Q: What surface does the binder cover on this target, a CYTH domain-containing protein from Actinomycetes?

Target: MGVEIERKFLLADSAWQQEVTHTLHLRQGFLSTDRERVVRVRLIDGESGFLTVKGRRVEHRRFEFEYPIPGDDAAFMLDHLCIQPVIAKRRHVLGGRTPGEWIVDEFEAENEGLIVCEVEYQEGDTFELPAWMGEDVSYDDRYANSSLQRTPFTTW

Starting minibinder: MEIDEPLSPAEIVAAIERFEEQAEAQFAARIAAAGPGEPVLIKQTLRFRTESGTPVTVTLYLSSDPDYDFDDFDFDFDFLRQ

Co-folded model of the target and the binder:
């Protein structure tokens, strides 16, 4: 079992756009923000729905459980049940970079103007940081989805 | 980690317990290897199906930073491939 590492970056310029292979539209919101039991709904491209249940942090660890749900159910939950506003963003999947999996999220609506790159890779991997990559914000709580729901980028 | 066979409820509990034990061992090893003040963040993922065929993804985050918000990362390409 390998150790996965995730990092989050701002962008220094737009050159990443040339690396995009496809783009997904994501809508997501919370049915519960109770830290003992966070419940998130996500809908991808209006078709694929997901339900995530997140437990409280116990010492240094936290569990998540994620399940596919019908897209129409996810849409209904996002429109009528989730805490408003929900987060909307375009997720650009980048290709041609190894190692790791690379995405750039362009936020919409209440978080319009925010663009964030995320990279997931295995411990021990090395890679060259792109020239278009900006500040490492991996540990900046303001960029968490739950934080962006409560305190949208447009209000910073 | 992926488990190809469908799991009964008892097997699910056992699988999650084993998964947590492995993640904790890796976390402990990373803590021991880390330099002073170096934060440690580990994400581990377990995927399986229930007996009814429901796919389940369990993710375990472990962090040496007590203030780290585990909601910071929204990365899971595996669901994008479905």
């Amino acid at each position: 079992m390998g150790v996965e590492i995730e990092r989050k970056f701002l962008l220094a310029d737009s050159a990443w756009q040339q690396e995009v292979t496809h783009t997904l539209h994501l809508r997501q919101g919370f049915l519960s923000t109770d830290r003992e039991r966070v419940v998130r709904v996500r809908l991808i491209d209006g078709e694929s729905g997901f339900l995530t249940v997140k437990g409280r942090r116990v010492e240094h660890r936290r569990f998540e459980f994620e399940y596919p749900i019908p897209g129409d159910d996810a849409a209904f939950m996002l429109d009528h049940l989730c805490i408003q506003p929900v987060i909307a963003k375009r997720r650009h999947v980048l290709g041609g970079r190894t190692p790791g999996e690379w995405i750039v999220d362009e936020f919409e609506a209440e978080n319009e103007g925010l663009i964030v790159c995320e990279v997931e890779y295995q411990e021990g991997d090395t890679f060259e940081l792109p020239a278009w990559m900006g500040e490492d914000v991996s540990y900046d709580d303001r960029y968490a989805n739950s934080s962006l729901q409560r305190t949208p980028f447009t209000t910073w | 980690m992926e488990i190809d066979e469908p799991l009964s409820p008892a097997e699910i509990v056992a699988a999650i317990e084993r998964f947590e034990e492995q993640a904790e061992a890796q976390f402990a090893a990373r803590i021991a290897a880390a330099g002073p003040g170096e934060p440690v963040l580990i994400k581990q993922t377990l995927r399986f199906r229930t007996e009814s065929g429901t796919p389940v993804t369990v993710t375990l985050y472990l962090s040496s930073d007590p203030d780290y918000d585990f909601d910071d990362f929204d990365f899971d390409f595996d669901f994008l491939r479905q």

A: Binder strands pair with the target's strands around E4 and R62–E66, while a binder loop reaches the basic cluster of R40, R42, K89 and R91. All structures and outcomes here come from computer prediction, not measurement. Mutated positions are the binder's, their partners are the target's, and the baseline is the best design so far.

Q: The first trial makes T59D, D69V and D74E. T59 lies against E64, D69 grazes S146, and D74 forms salt bridges with the basic cluster. What happens?

A: It ranks worse. D59 puts like charge beside E64, V69 has no steady partner, and E74 reaches K54 but loses K89 and R91. Repulsion and the longer acid may both hurt.

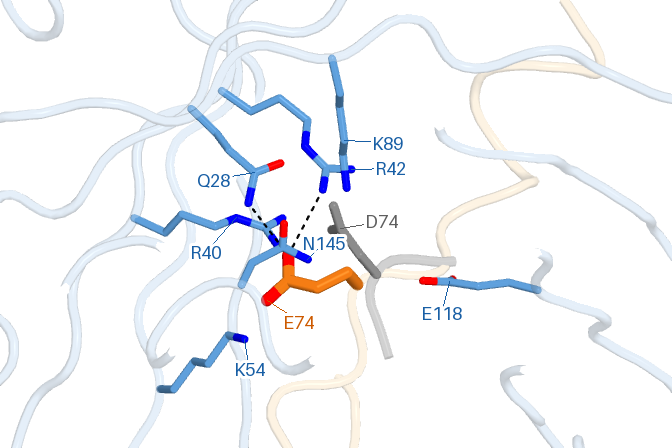
D74E near target R40, R42, K54 and K89, with the old side chain gray, the new orange and target residues blue. Dashes in these pictures mark polar contacts in a single prediction; the text goes by what most predictions agree on, which may be fewer bonds.

Q: What about D71F, F77R and R81K? D71 pairs with K54 and R62, F77 rests on E101–I103, and R81 pairs with E101.

A: The ranking hardly moves, so the baseline stays. F71 packs against R35, V38, K54 and S146, and R77 takes over the E101 salt bridge as K81 lets go. Gains plausibly offset losses.

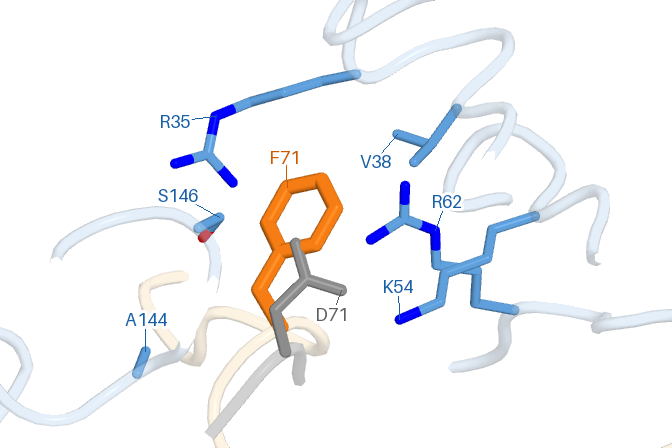
D71F with target R35, V38, K54 and R62.

Q: And V58I, D74N and L80E? V58 sits on F63 and F65, D74 in the basic cluster, and L80 on L24.

A: Predicted binding is far weaker. I58 keeps its partners, but neutral N74 trades the cluster for a hydrogen bond to E64, and E80 approaches acidic E101. Both charge changes are suspects.

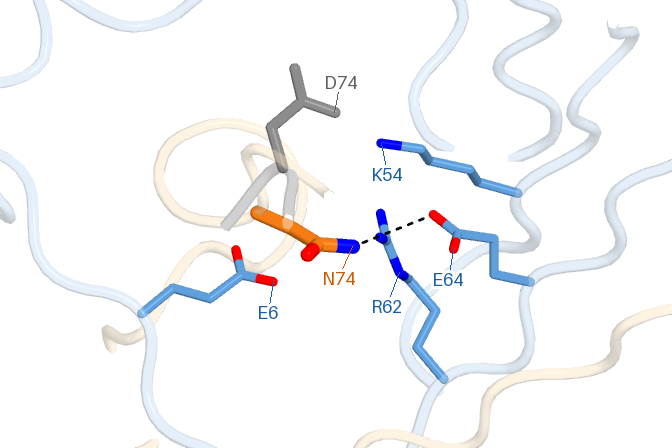
D74N with target K54, R62 and E64, the old binder laid onto the new pose.

Q: Next come L62F, S63A and R81K. L62 lies on H60 and R61, S63's backbone bonds to R57 and H60, and R81 pairs with E101.

A: This ranks better and becomes the baseline. F62 covers the same partners with a broader side chain, A63 adds a backbone hydrogen bond to H60, and K81 pairs with E4 and E120. A snugger strand end may help, though no mutation is isolated.

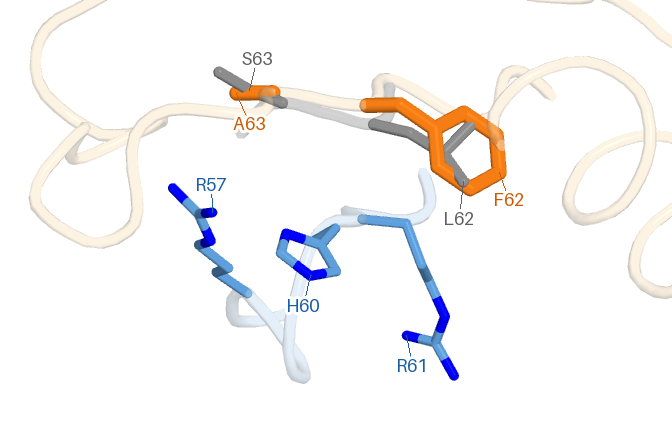
L62F and S63A with target R57, H60 and R61.

Q: How do Q26L and F79Y fare? Q26 touches V3, and F79 nestles among L26, R42, I44 and F50.

A: They underperform in silico. L26 on the binder still touches V3, while Y79 leaves F50 and hydrogen-bonds to R91. Its hydroxyl may pull the ring from a greasy site.

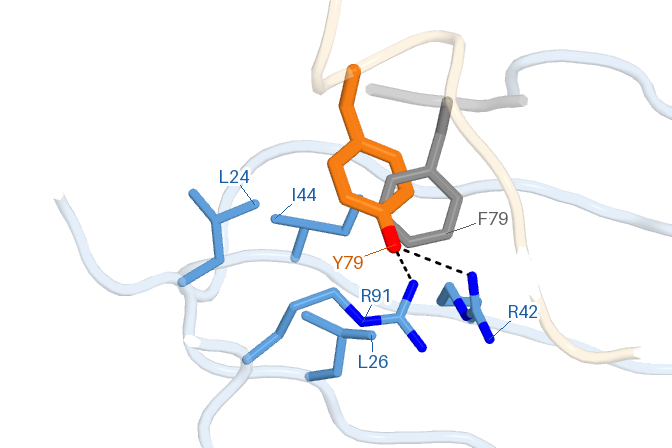
F79Y with target L24, I44 and R91, the old binder laid onto the new pose.

Q: What of K43Q, L60K and D69L? K43 pairs with E6 and E120, L60 rests on F63, and D69 now pairs with R35.

A: The design ranks far worse, and its pose shifts. Q43 and L69 lose those salt bridges, and K60 leaves F63 for E59's backbone. Lost charge pairing and hydrophobic packing could both contribute.

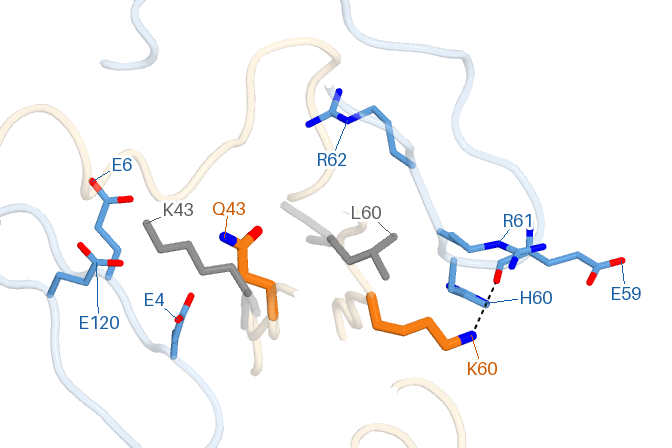
K43Q and L60K with target E6, E59 and E120.

Q: And K43R, T45V and D76N? K43 also pairs backbones with E4, T45 brushes G2 and E4, and D76 forms salt bridges with R40 and R42.

A: These are predicted to weaken binding. R43 pairs with E4 and E120 but loses E6 and the backbone bond, V45 finds no partner, and N76 only grazes the arginines. Lysine's shape and aspartate's charge may both matter.

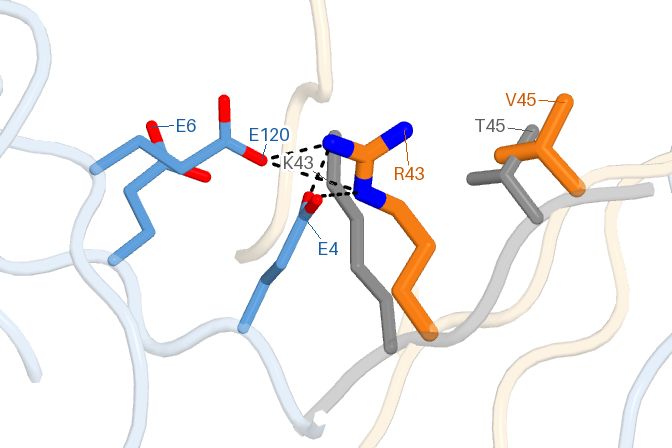
K43R and T45V with target E4, E6 and E120.

Q: What do L60Y and F73T do, where L60 contacts F63 and F73 contacts S138?

A: They underperform badly in silico. Y60 moves onto H60 and R61, T73 merely skims K54, and binder backbone bonds to R57 disappear. Tyrosine may be too bulky here, and threonine too small.

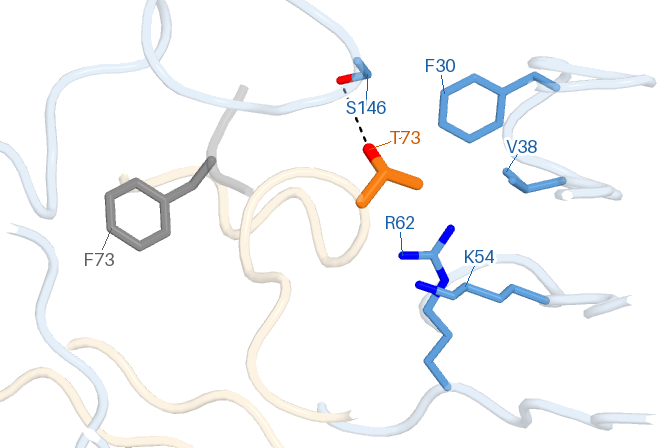
F73T with target V38, K54 and R62, the old binder laid onto the new pose.

Q: Now take Q22E and D72L. Q22 has no steady contact, while D72 pairs with R150 but sits beside acidic D141.

A: The design is predicted to bind more tightly and becomes the baseline. L72 packs along Y139, D140, D141, Y143 and A144, its backbone bonding to K8. Since E22 stays out of contact, swapping repulsion for packing at 72 is the likelier cause.

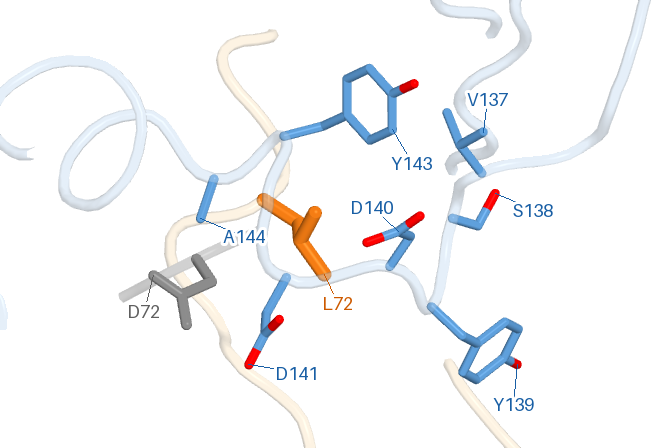
D72L with target Y139, D141, Y143 and A144, the old binder laid onto the new pose.

Q: How about Y61F, F62L and F73Q? Y61 pairs backbones with R62, F62 lies on R61, and F73 now covers E6–K8.

A: That ranks worse. F61 keeps the pairing and L62 still meets R61, but Q73 only brushes S138 and Y139. Losing the ring at 73 is a plausible cost.

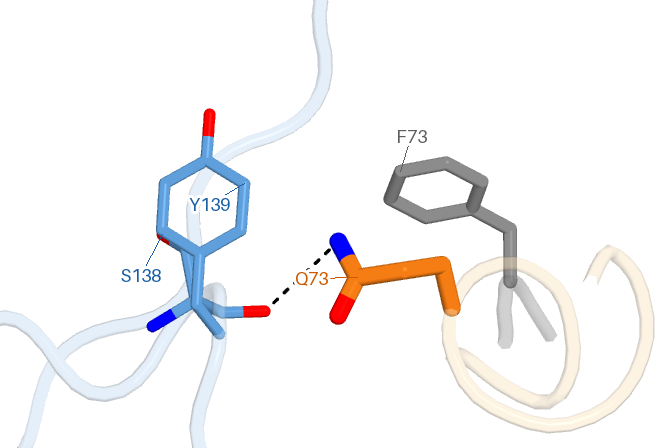
F73Q with target S138 and Y139, the old binder laid onto the new pose.

Q: And S64Q, F75Y and F77Y? S64 grazes H60, F75 lies among E6, E101, I103 and E118–E120, and F77 currently lacks a steady partner.

A: Predicted binding weakens. Q64 and Y77 make only glancing contact, while Y75 meets K8 but gives up E101, I103, V119 and E120. The site may not accommodate a hydroxyl.

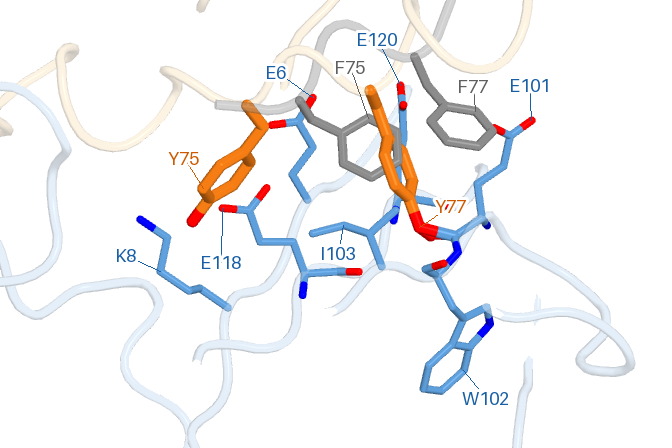
F75Y and F77Y with target E6, K8, I103 and E118.

Q: What follows from Q44V and S52D? Q44 touches V3, and S52 has no steady contact.

A: They rank about level with the baseline, which stays. V44 adds M1, D52 remains free, and binder K43 loses some packing, perhaps canceling any gain.

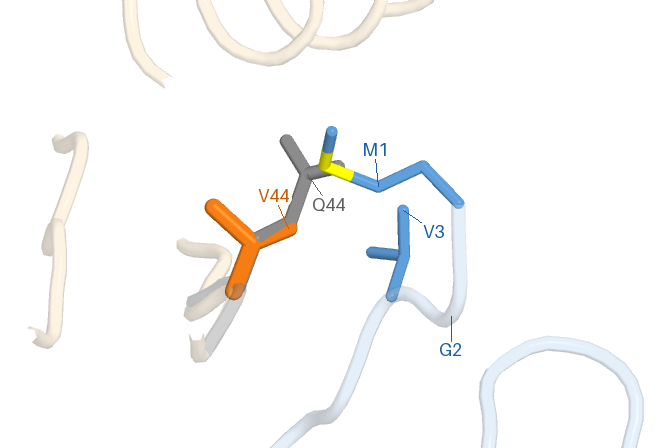
Q44V with target M1, G2 and V3.

Q: Consider I16R, D74E and D76L. I16 rests on F63 and F65, D74 engages the basic cluster and Q28, and D76 pairs with R42.

A: Binding is predicted to be much weaker. R16 barely reaches F65, E74 loses R40 and Q28 and nears acidic E118, and L76 trades its salt bridge for packing on E66. Hydrophobic and charged contacts probably suffer together.

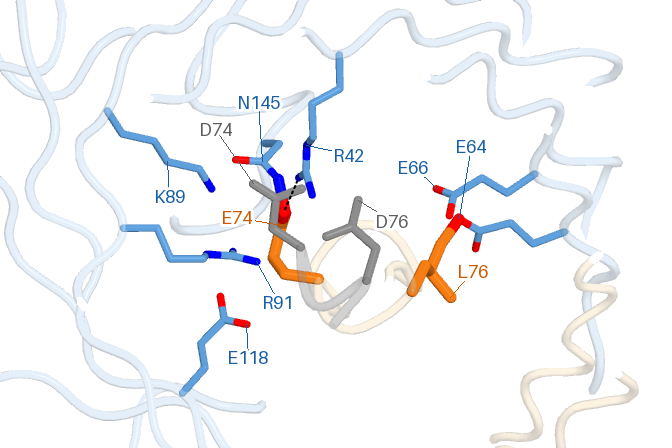
D74E and D76L with target R42, E66, R91 and E118.

Q: What about D74Y, in that same cluster, with F79L, where F79 rests on F50?

A: The pair ranks worse. L79 keeps F50 and adds I44. Y74 hydrogen-bonds to R40 and packs on K54 but cannot form salt bridges, the likelier loss.

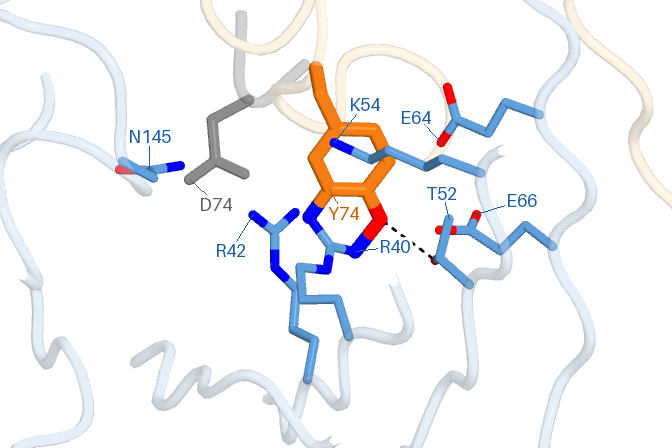
D74Y with target R40, R42 and K54.

Q: And Q44V with Y61L? Q44 touches V3, and Y61 pairs backbones with R62.

A: The ranking is essentially unchanged, and neither is kept. V44 again adds M1, and L61 preserves the pairing, suggesting that position 61 works mainly through its backbone.

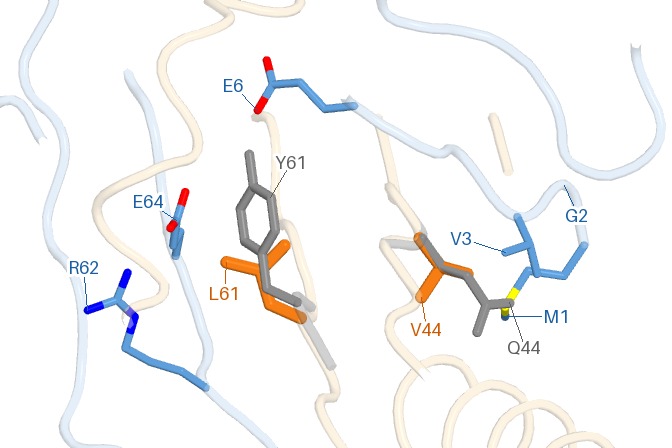
Q44V and Y61L with target M1, V3 and R62.

Q: How do L60Y and F79W fare, with L60 on F63 and F79 on F50?

A: They rank far worse. Both keep those partners, Y60 adding R61 and W79 a hydrogen bond to E66. The contacts don't explain the drop, though L60Y also featured in an earlier large loss.

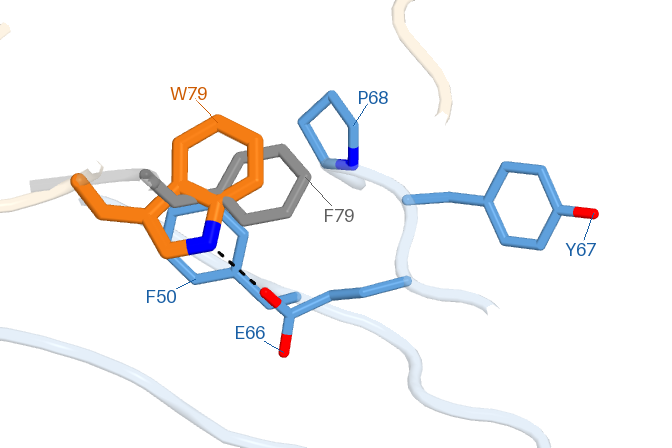
F79W with target F50 and E66.

Q: What of Q26M and D74W, where Q26 touches V3 and D74 sits among the basic residues?

A: They underperform in silico. M26 slides to G2, and W74 packs on F30 and R40 without salt bridges. Aromatic bulk seems a poor substitute for charge here.

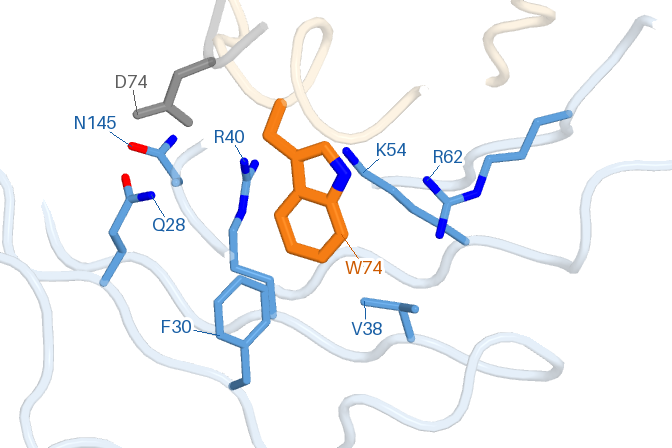
D74W with target F30, R40 and R42.

Q: And F70Y, D71I and F79L? F70 lies on R57, R61 and R62, D71 bonds with K54, R62, N145 and S146, and F79 rests on F50.

A: This ranks worse, with a shifted pose. Y70 moves to R35 and D141, I71 to Y139, and L79 to E101. Since the D71F trial held level, loop rearrangement may matter more than the lost charge.

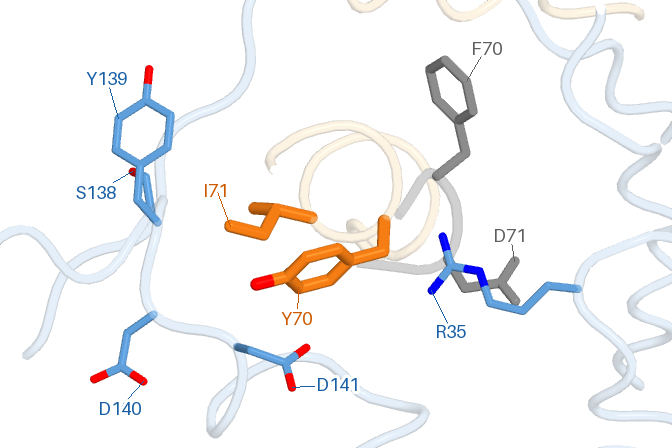
F70Y and D71I with target R35, Y139 and D141, the old binder laid onto the new pose.

Q: Which design comes out best?

A: The one carrying Q22E, L62F, S63A, D72L and R81K, which outperforms the start in silico and has a confidently predicted interface.

Final sequence: MEIDEPLSPAEIVAAIERFEEEAEAQFAARIAAAGPGEPVLIKQTLRFRTESGTPVTVTLYFASDPDYDFDLFDFDFDFLKQ

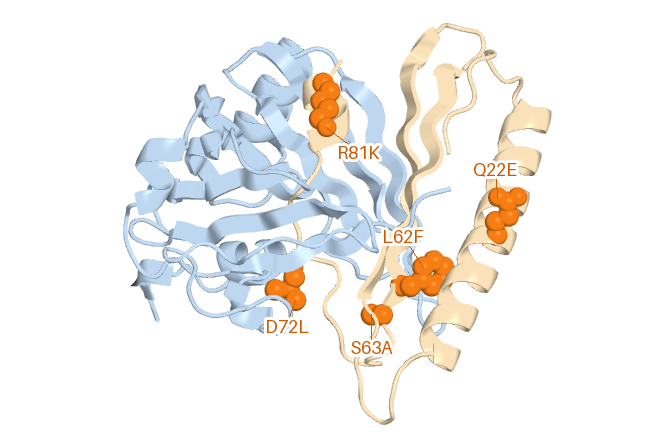
The final complex, target pale blue and binder pale orange, with side chains that differ from the start as orange spheres.

Q: What does this target want from a binder?

A: The predictions favor backbone pairing through binder positions 43 and 57–63, with hydrophobic I16, V58 and L60 over target F63 and F65. They favor aspartate at 74 and probably 76 for the basic cluster, lysine at 43 for target E6 and E120, leucine at 72, and phenylalanine at 62, 70, 73, 75 and 79. Binder positions 44 and 61 look tolerant.

They disfavor replacing binder D74, putting charge or bulk at 60, adding hydroxyls to the packed rings, and placing acids beside target E64, E101 or D141. Because mutations come in groups, each single-position preference remains an inference.